Designing an antibody Fv against Dtur_1444

The target is the putative regulatory protein Dtur_1444 from Dictyoglomus turgidum: MKLINIGFGNMVVSSRIVAIISPDSAPIKRFLSDAKTRNELIDATYGRKTRAVLVLDSGHIVLSALHPETIAARIEGGDKEEESS

The starting Fv, with heavy chain (HC) and light chain (LC) each numbered sequentially: VH: EVQLVESGGGLVQPGGSLRLSCAASGFTISDYRIHWVRQAPGKGLEWVASIYLPKGYTSYADSVKGRFTISADTSKNTAYLQMNSLRAEDTAVYYCARGSEETGDDDVFAYWGQGTLVTVSS VL: DIQMTQSPSSLSASVGDRVTITCRASQSIYDDLAWYQQKPGKAPKLLIYSASSLLSGVPSRFSGSRSGTDFTLTISSLQPEDFATYYCQQTVSEPLTFGQGTKVEIK

Structure prediction before any mutation:
């Protein structure tokens, strides 16, 4: 089991991530709204700009202020940074 | 109307202490990230510290770590910067700043106070 | 830490001139860049966010663009109220860092 930091010390189990998506499209906005109405949206941005949308195999959605490329690098090679604000 | 008003600046000797206040109106600071940004006379802008009040998360520039503490009193809708072990290079106008809903980014400073001058001199 | 390098450090221009200011990041910051205007004795004023998005209420003569790690602020026709110092700021990661500023002076 590998935990990765997705910002501000928040951790996700890397093998549970199904997709890492950019938040920039209307279909994604509806997807996030649907998850919020089901209490399945987790906001880990700490008020910073949402840069990545993590889809978990549980159906939960996690918002991160880290760019998708940063999260992908942490999944592949391990964390080099403690946290990004 | 969103407003930020800094106070508490003044003349202090090296090694001294000073506490700055950032009084907020038109919004509730407990929902936001508040930043301190400083500008030495005739120089550029330098980010100093931030506090994300919903979680109490704080961060600091390396130049002030261990000497400065950012805090807030939500009952007074006011943020603070406690400055200890002051040095001549801390001489600056100190601004507090906040993001806006339009930008969706708390690290983009849409609202600024007018600043308070801190002078560290013998 | 991400270094932001502005050029030029100052320039002289006349009313009506097209003015271009450049900001270079020491590493990729995507579009996470803001531009500020500051007049003497005043707090900075936000003009541009996300590299190219114009803040509501800012005149349309201001625009921003990106090419890789190079960012440009353009004033299409300089007005008397535009004589000021301009700063870029990266917003991707802490420590948040600014360029050293570009002073635009009347010729």
């Amino acid at each position: 089991m590998k935990l990765i930091n997705i910002g501000f010390g928040n951790m996700v189990v890397s093998s549970r991530i199904v997709a890492i998506i950019s938040p920039d499209s209307a279909p994604i906005k509806r997807f996030l709204s649907d998850a919020k109405t089901r209490n399945e949206l987790i906001d880990a941005t700490y008020g910073r700009k949402t840069r990545a949308v993590l889809v978990l195999d549980s159906g939960h959605i996690v918002l991160s202020a880290l760019h998708p490329e940063t999260i992908a690098a942490r999944i592949e090679g391990g964390d080099k940074e403690e946290e990004s604000s | 109307e969103v407003q930020l008003v800094e106070s508490g600046g003044g003349l202090v000797q090296p090694g001294g202490s000073l506490r700055l206040s950032c009084a907020a109106s038109g919004f509730t600071i407990s929902d936001y990230r508040i930043h301190w940004v400083r500008q030495a006379p005739g120089k550029g802008l330098e980010w100093v510290a931030s506090i994300y009040l919903p979680k109490g998360y704080t961060s600091y520039a390396d130049s002030v770590k261990g000497r400065f503490t950012i805090s807030a009193d939500t009952s007074k809708n006011t943020a603070y910067l406690q400055m200890n072990s002051l040095r001549a290079e801390d001489t600056a106008v100190y601004y507090c700043a906040r993001g806006s809903e339009e930008t969706g980014d708390d690290d983009v400073f849409a609202y600024w106070g007018q600043g308070t001058l801190v002078t560290v001199s013998s | 830490d991400i270094q932001m390098t502005q050029s030029p450090s100052s320039l002289s221009a006349s009313v009506g001139d097209r003015v271009t200011i450049t900001c270079r990041a020491s590493q990729s910051i995507y579009d996470d860049l803001a531009w500020y205007q500051q007049k003497p004795g005043k707090a900075p004023k936000l003009l541009i966010y996300s590299a190219s998005s114009l803040l509501s209420g800012v005149p349309s003569r201001f625009s921003g663009s990106r090419s890789g790690t190079d960012f440009t602020l353009t004033i299409s026709s300089l007005q008397p109220e535009d004589f000021a110092t301009y700063y870029c700021q990266q917003t991707v990661s802490e420590p948040l860092t600014f360029g050293q500023g570009t002073k635009v002076e009347i010729k």

All structures and binding outcomes here are computed, not measured.

The first mutant carries LC Asp32Tyr and LC Ser50Leu. LC Asp32, in CDR-L1, forms salt bridges with the target's Lys49 and Arg51 and a hydrogen bond with its His67, while LC Ser50, in CDR-L2, grazes Lys49. Does this mutant enhance binding? No, predicted binding falls sharply. No reliable pose emerges, but losing an acid beside basic target residues is a plausible cause.

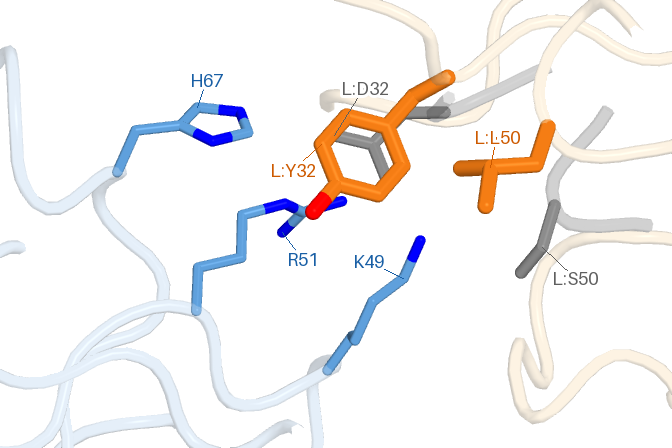
LC Asp32Tyr and LC Ser50Leu near target Lys49, Arg51 and His67, with old side chains gray, new ones orange and target residues blue. Dashes in these pictures mark polar contacts in a single prediction; the text counts only contacts that most of the models share.

Take HC Asp105Glu with LC Ser50Lys. HC Asp105, in CDR-H3, rests against target Lys49 and pairs with Arg51; LC Ser50 lies at the edge of Lys49. Would this change mature affinity? No, it is predicted to erode it. The longer HC Glu105 pairs with Lys49 instead of Arg51, and LC Asp32 loses its bridge to Lys49. LC Lys50 also brings a positive charge close to that lysine, so repulsion and rearranged pairing may both contribute.

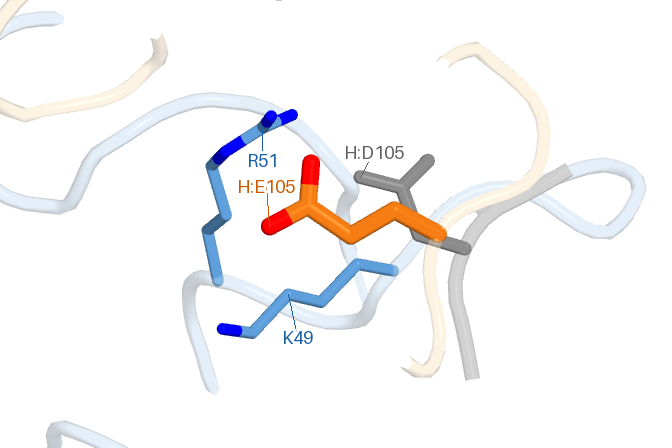
HC Asp105Glu with target Lys49 and Arg51.

Consider HC Arg33Asp and LC Tyr30Ala. HC Arg33, in CDR-H1, hydrogen-bonds to the backbone of target Tyr46, and LC Tyr30, in CDR-L1, lies against target His67. Could these mutations weaken the interaction? Yes, the prediction is much weaker. The complex cannot be modelled confidently, though aspartate lacks arginine's reach and hydrogen-bond donors, and alanine has no ring to cover the histidine.

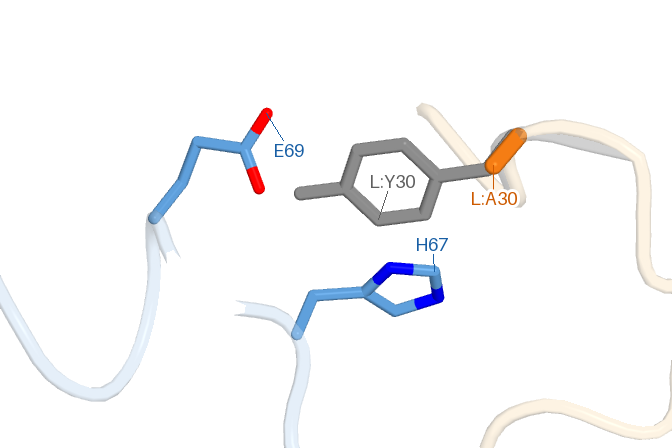
LC Tyr30Ala, laid onto the earlier design's pose, with target His67 and Glu69.

LC Asp32Ser comes with LC Thr91Ile. LC Asp32 engages target Lys49, Arg51 and His67, while LC Thr91, in CDR-L3, makes backbone hydrogen bonds with Arg48 and Arg51. Is binding preserved, improved or reduced? Greatly reduced, by prediction, and the pose is again uncertain. Serine is polar but cannot make a salt bridge, and isoleucine may crowd the neighboring backbone bonds.

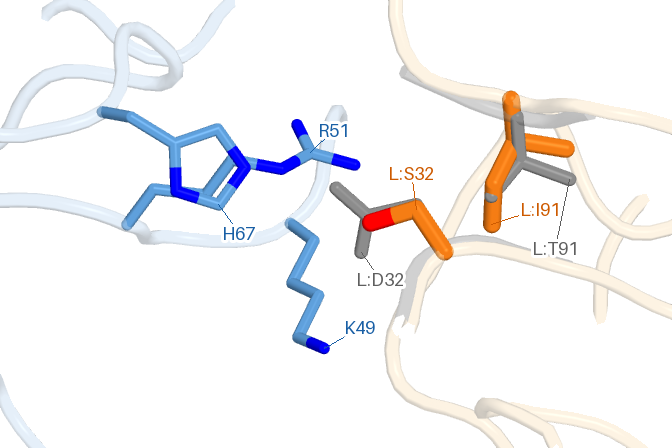
LC Asp32Ser and LC Thr91Ile, laid onto the earlier design's pose, with target Lys49, Arg51 and His67.

Now take LC Glu94Tyr and LC Pro95Leu, both in CDR-L3. LC Glu94 touches target Ser85, and LC Pro95 has no lasting contact. Would this mutant be preferred over the starting design? Yes, it is predicted to bind better, and it becomes the best design so far. LC Tyr94 packs against target Phe8, Arg48, Ser84 and Ser85 and hydrogen-bonds to Ser84, while LC Tyr30 gains hydrogen bonds with Thr70. The broad ring probably fills this space better, although LC Leu95, still out of contact, could help by reshaping the loop.

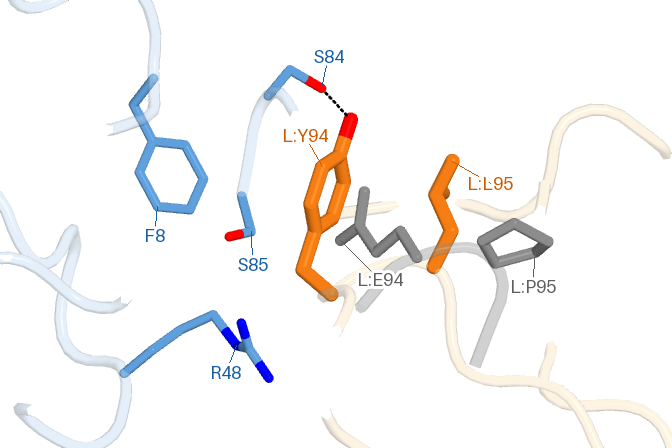
LC Glu94Tyr and LC Pro95Leu with target Phe8, Arg48, Ser84 and Ser85.

HC Asp107, in CDR-H3, forms a salt bridge with target Arg48, and LC Thr91 bonds through the backbone with Arg48 and Arg51. If this design carried HC Asp107Trp and LC Thr91Tyr, would binding get stronger? No, it is expected to weaken greatly. HC Trp107 packs on Phe8 and Arg48 but offers no charge, LC Tyr91 loses the Arg51 bond, and LC Val92 loses its bond to Arg48. The added bulk seems to disrupt the polar network around these arginines.

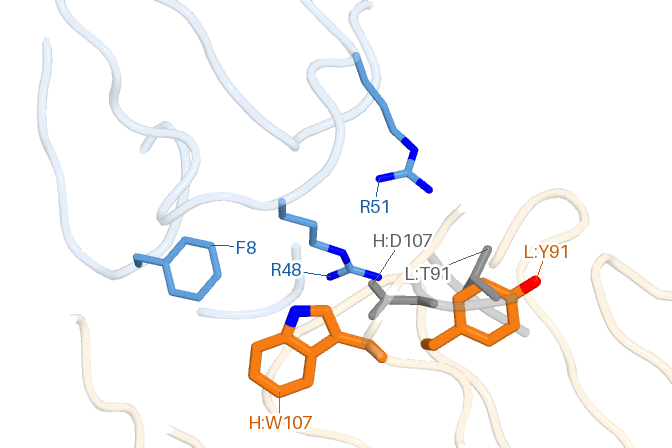
HC Asp107Trp and LC Thr91Tyr with target Phe8, Arg48 and Arg51.

Another mutant pairs HC Tyr57Phe with LC Val92Ile. HC Tyr57, in CDR-H2, lies against target Tyr46 and Gly47, and LC Val92 makes a backbone hydrogen bond with Arg48. Does the pair enhance binding? No, it reduces predicted binding. LC Ile92 keeps the bond, but the pose shifts: HC Phe57 moves to target Phe8, LC Tyr94 leaves Phe8, and LC Asp32 loses His67. Either the missing hydroxyl or the larger isoleucine could drive the shift.

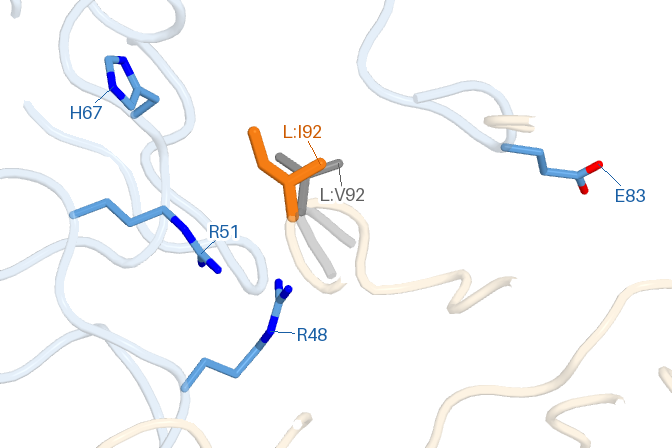
LC Val92Ile with target Arg48, Arg51, His67 and Glu83.

Consider LC Thr91Ser and LC Tyr94Phe. LC Thr91 bonds with target Arg48 and Arg51, while LC Tyr94 covers Phe8, Arg48, Ser84 and Ser85 and hydrogen-bonds to Ser84. Would this be an affinity-maturing change? No, predicted affinity declines. LC Ser91 retains the backbone bonds, whereas LC Phe94 settles against Arg48, Glu83 and Ser84, giving up Phe8 and the hydrogen bond. The hydroxyl may help position the ring, though the serine could share the blame.

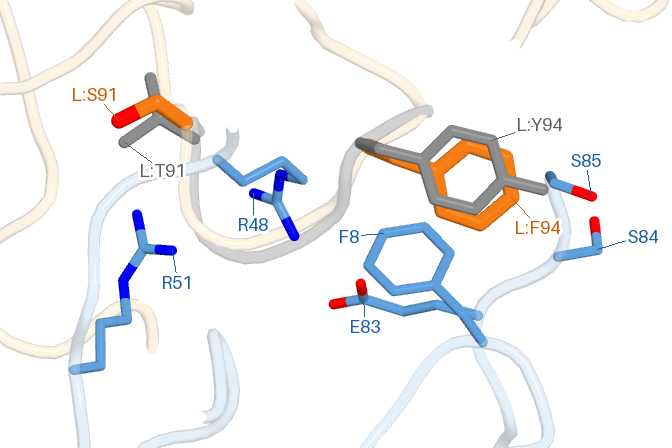
LC Tyr94Phe and LC Thr91Ser with target Phe8, Arg48, Arg51, Glu83, Ser84 and Ser85.

HC Tyr57Ala is combined with LC Gln27Lys. HC Tyr57 contacts target Tyr46 and Gly47, and LC Gln27, in CDR-L1, only brushes Glu81. Could this weaken the interaction? Yes, by a large predicted margin. HC Ala57 touches Tyr46 alone, LC Lys27 finds no stable partner, and LC Tyr30 loses its bonds with Thr70. Other HC residues close in on Tyr46 but apparently cannot replace the ring.

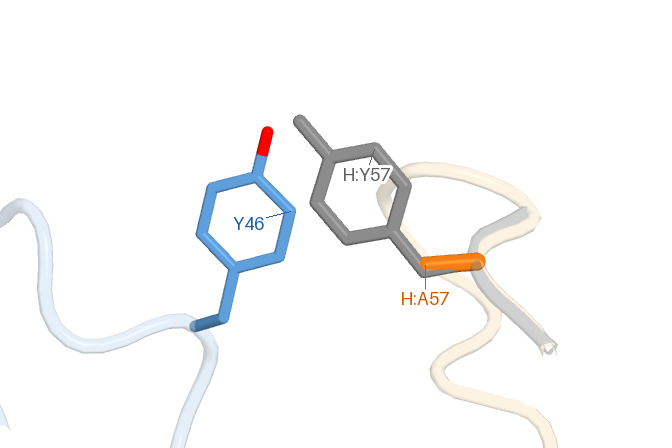
HC Tyr57Ala with target Tyr46, the old binder laid onto the new pose.

Take HC Ile34Met and HC Asp106Thr. HC Ile34, in CDR-H1, makes no regular target contact, and HC Asp106, in CDR-H3, skims target Gly47. Is binding preserved, improved or reduced? The prediction is improved, so both mutations carry forward. HC Thr106 hydrogen-bonds to the backbone of Gly47, and HC Arg33 trades its own bond there for packing on Gly47 and Arg48, despite the latter's like charge. A neutral hydroxyl plausibly suits this backbone better than an acid, though HC Met34, still away from the target, may contribute indirectly.

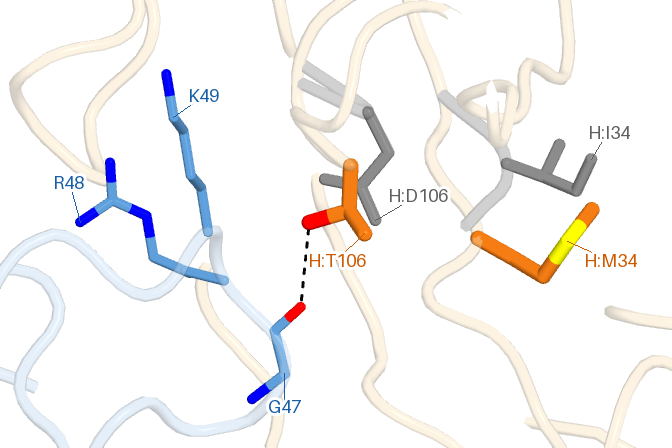
HC Asp106Thr and HC Ile34Met with target Gly47, Arg48 and Lys49.

LC Asp32 now binds target Arg51 and His67, and LC Tyr94 rests on Phe8 and Arg48. Would a mutant with LC Asp32Met and LC Tyr94Glu be preferred over the best design so far? No, it is predicted to bind far less well and has no dependable pose. Methionine cannot pair with arginine, and glutamate removes the aromatic surface, so both mutations probably cost something.

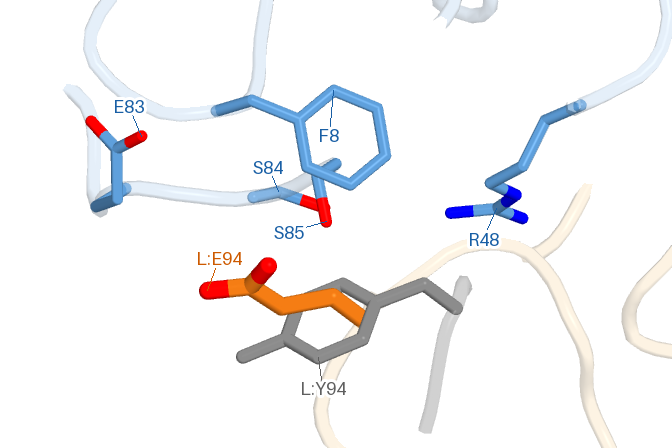
LC Tyr94Glu with target Phe8, Arg48, Glu83, Ser84 and Ser85.

HC Tyr57 packs against target Tyr46, while HC Asp105 touches Lys49 and pairs with Arg51. With HC Tyr57Leu and HC Asp105Gly, would binding get stronger? No, it is computed to become much weaker. HC Leu57 reaches Phe8, Tyr46 and Ser85, but HC Gly105 scarcely meets Lys49, and HC Arg33 comes away from Gly47 and Arg48. Wider packing does not seem to repay a lost salt bridge, and glycine may also loosen CDR-H3.

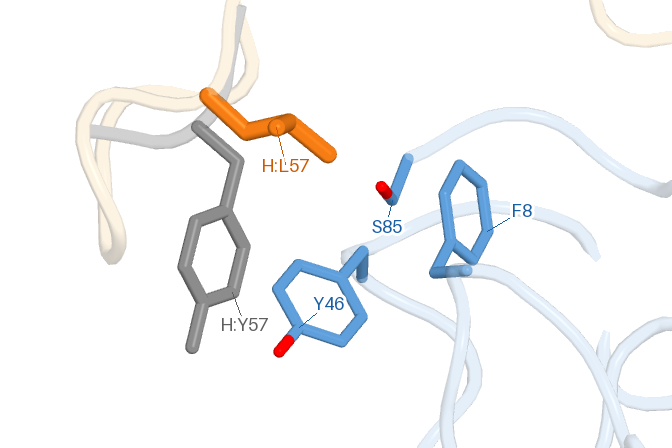
HC Tyr57Leu with target Phe8, Tyr46 and Ser85.

Consider HC Arg33His and LC Tyr30Arg. HC Arg33 bonds to the target's Tyr46 backbone and lies along Gly47 and Arg48; LC Tyr30 covers His67 and Glu69 and hydrogen-bonds to Thr70. Does this mutant enhance binding? No, predicted binding drops steeply. HC His33 bonds to Gly47 instead, and HC Thr106 loses its bond there. LC Arg30 retains only His67, without pairing with Glu69, which suggests that a ring suits this patch better than a positive charge.

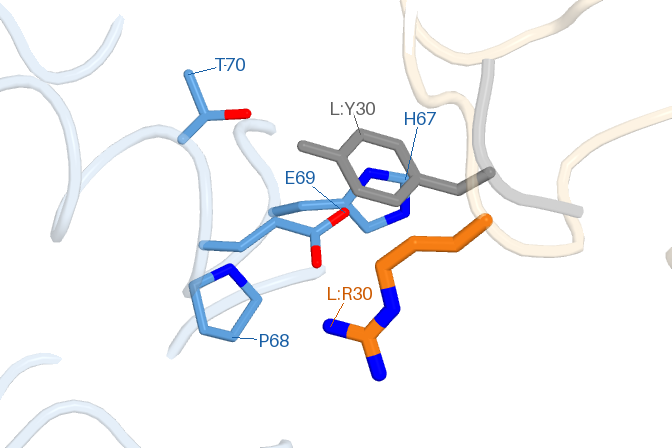
LC Tyr30Arg with target His67, Pro68, Glu69 and Thr70.

HC Arg33Tyr comes with HC Tyr57Asp. Both original residues contact target Tyr46, and HC Arg33 also sits close to the like-charged Arg48. Would this change mature affinity? No, it is predicted to erode it severely. HC Tyr33 reproduces the arginine's contacts without the charge, and HC Asp57 still touches Tyr46, yet HC Thr106 and LC Val92 lose their hydrogen bonds. Aspartate may be a poor partner for the target's ring, but the contacts do not single out either mutation.

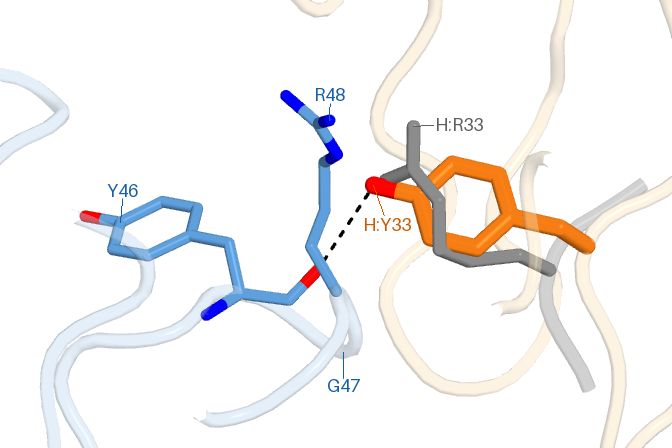
HC Arg33Tyr with target Tyr46, Gly47 and Arg48.

Take HC Gly104Glu and LC Val92Asn. HC Gly104, in CDR-H3, lightly touches target Lys49, and LC Val92 makes its backbone bond with Arg48. Could these mutations weaken the interaction? Unlikely; predicted binding stays similar, and the best design so far stands. HC Glu104 forms no salt bridge with Lys49, and LC Asn92 keeps the bond, presumably because a backbone contact can survive a change of side chain.

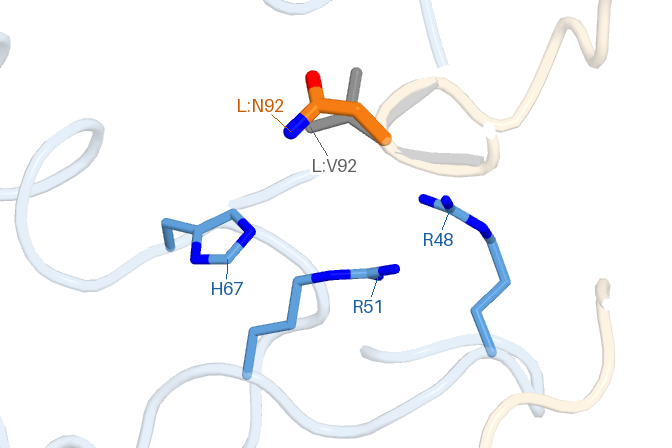
LC Val92Asn with target Arg48, Arg51 and His67.

LC Tyr30Phe is paired with LC Asp32Ser. LC Tyr30 lies on target His67 and Glu69 and bonds to Thr70, while LC Asp32 holds Arg51 and His67. Is binding preserved, improved or reduced? The model has it greatly reduced, with no trustworthy pose. Every mutant lacking LC Asp32 has fared this way, which points to the missing acid, although each also carries another mutation.

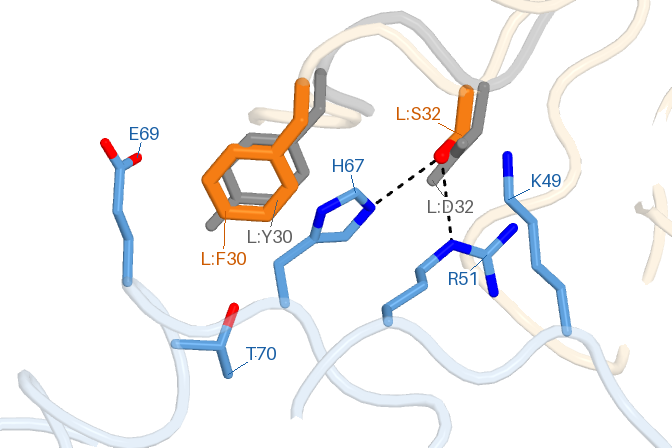
LC Tyr30Phe and LC Asp32Ser with target Lys49, Arg51, His67, Glu69 and Thr70.

Now consider HC Lys55Gly with LC Tyr30Phe. HC Lys55, in CDR-H2, has no persistent target contact, and LC Tyr30 touches target His67, Glu69 and Thr70. Would this mutant be preferred over the best design so far? Yes, it is predicted to bind better, and both mutations are kept. LC Phe30 loses the Thr70 hydrogen bond but still covers His67 and Glu69, while HC Gly55 stays out of contact. These contacts do not explain the gain; glycine might ease the loop's turn or help by removing a positive charge. The result does suggest that LC Asp32Ser caused the previous mutant's decline.

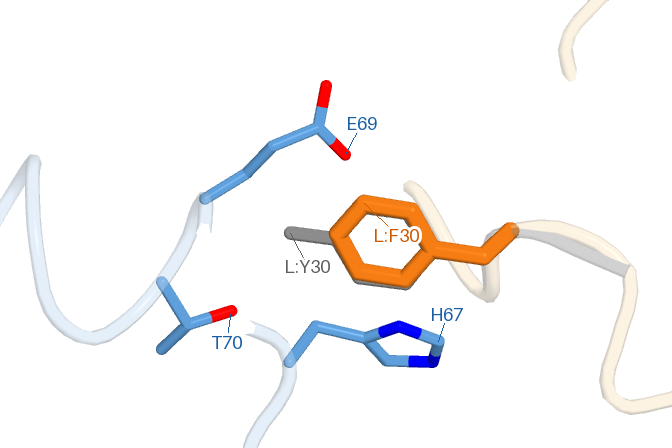
LC Tyr30Phe with target His67, Glu69 and Thr70.

This mutant is the best overall, with a confidently modelled interface and far better predicted binding than the start. It carries HC Ile34Met, HC Lys55Gly, HC Asp106Thr, LC Tyr30Phe, LC Glu94Tyr and LC Pro95Leu: VH: EVQLVESGGGLVQPGGSLRLSCAASGFTISDYRMHWVRQAPGKGLEWVASIYLPGGYTSYADSVKGRFTISADTSKNTAYLQMNSLRAEDTAVYYCARGSEETGDTDVFAYWGQGTLVTVSS VL: DIQMTQSPSSLSASVGDRVTITCRASQSIFDDLAWYQQKPGKAPKLLIYSASSLLSGVPSRFSGSRSGTDFTLTISSLQPEDFATYYCQQTVSYLLTFGQGTKVEIK

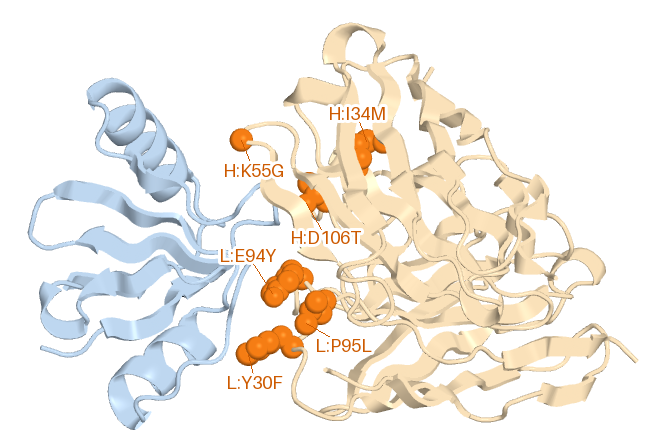
The final complex, with the target pale blue, the binder pale orange and side chains that differ from the start as orange spheres.

The predictions favor a binder that meets the target's basic loop and adjoining strand with short acids: HC Asp107 for Arg48, and HC Asp105 and LC Asp32 for Arg51, the last also bonding to His67. They favor hydrogen-bond donors for the target's backbone, with HC Arg33 at Tyr46 and HC Thr106 at Gly47. LC Thr91 and LC Val92 add backbone bonds, and modest side chains seem to suit both positions.

Around this polar center, the predictions favor aromatic rings: HC Tyr52 and HC Tyr57 against target Tyr46, LC Tyr94 against Phe8 and Arg48, and LC Phe30 against His67 and Glu69. They disfavor removing the salt-bridging acids, replacing HC Arg33, HC Tyr57 or LC Tyr94, losing the ring at LC 30, adding bulk at LC 91, and placing a positive charge beside target Lys49. Because the mutations all come in pairs, each single-position preference remains an inference.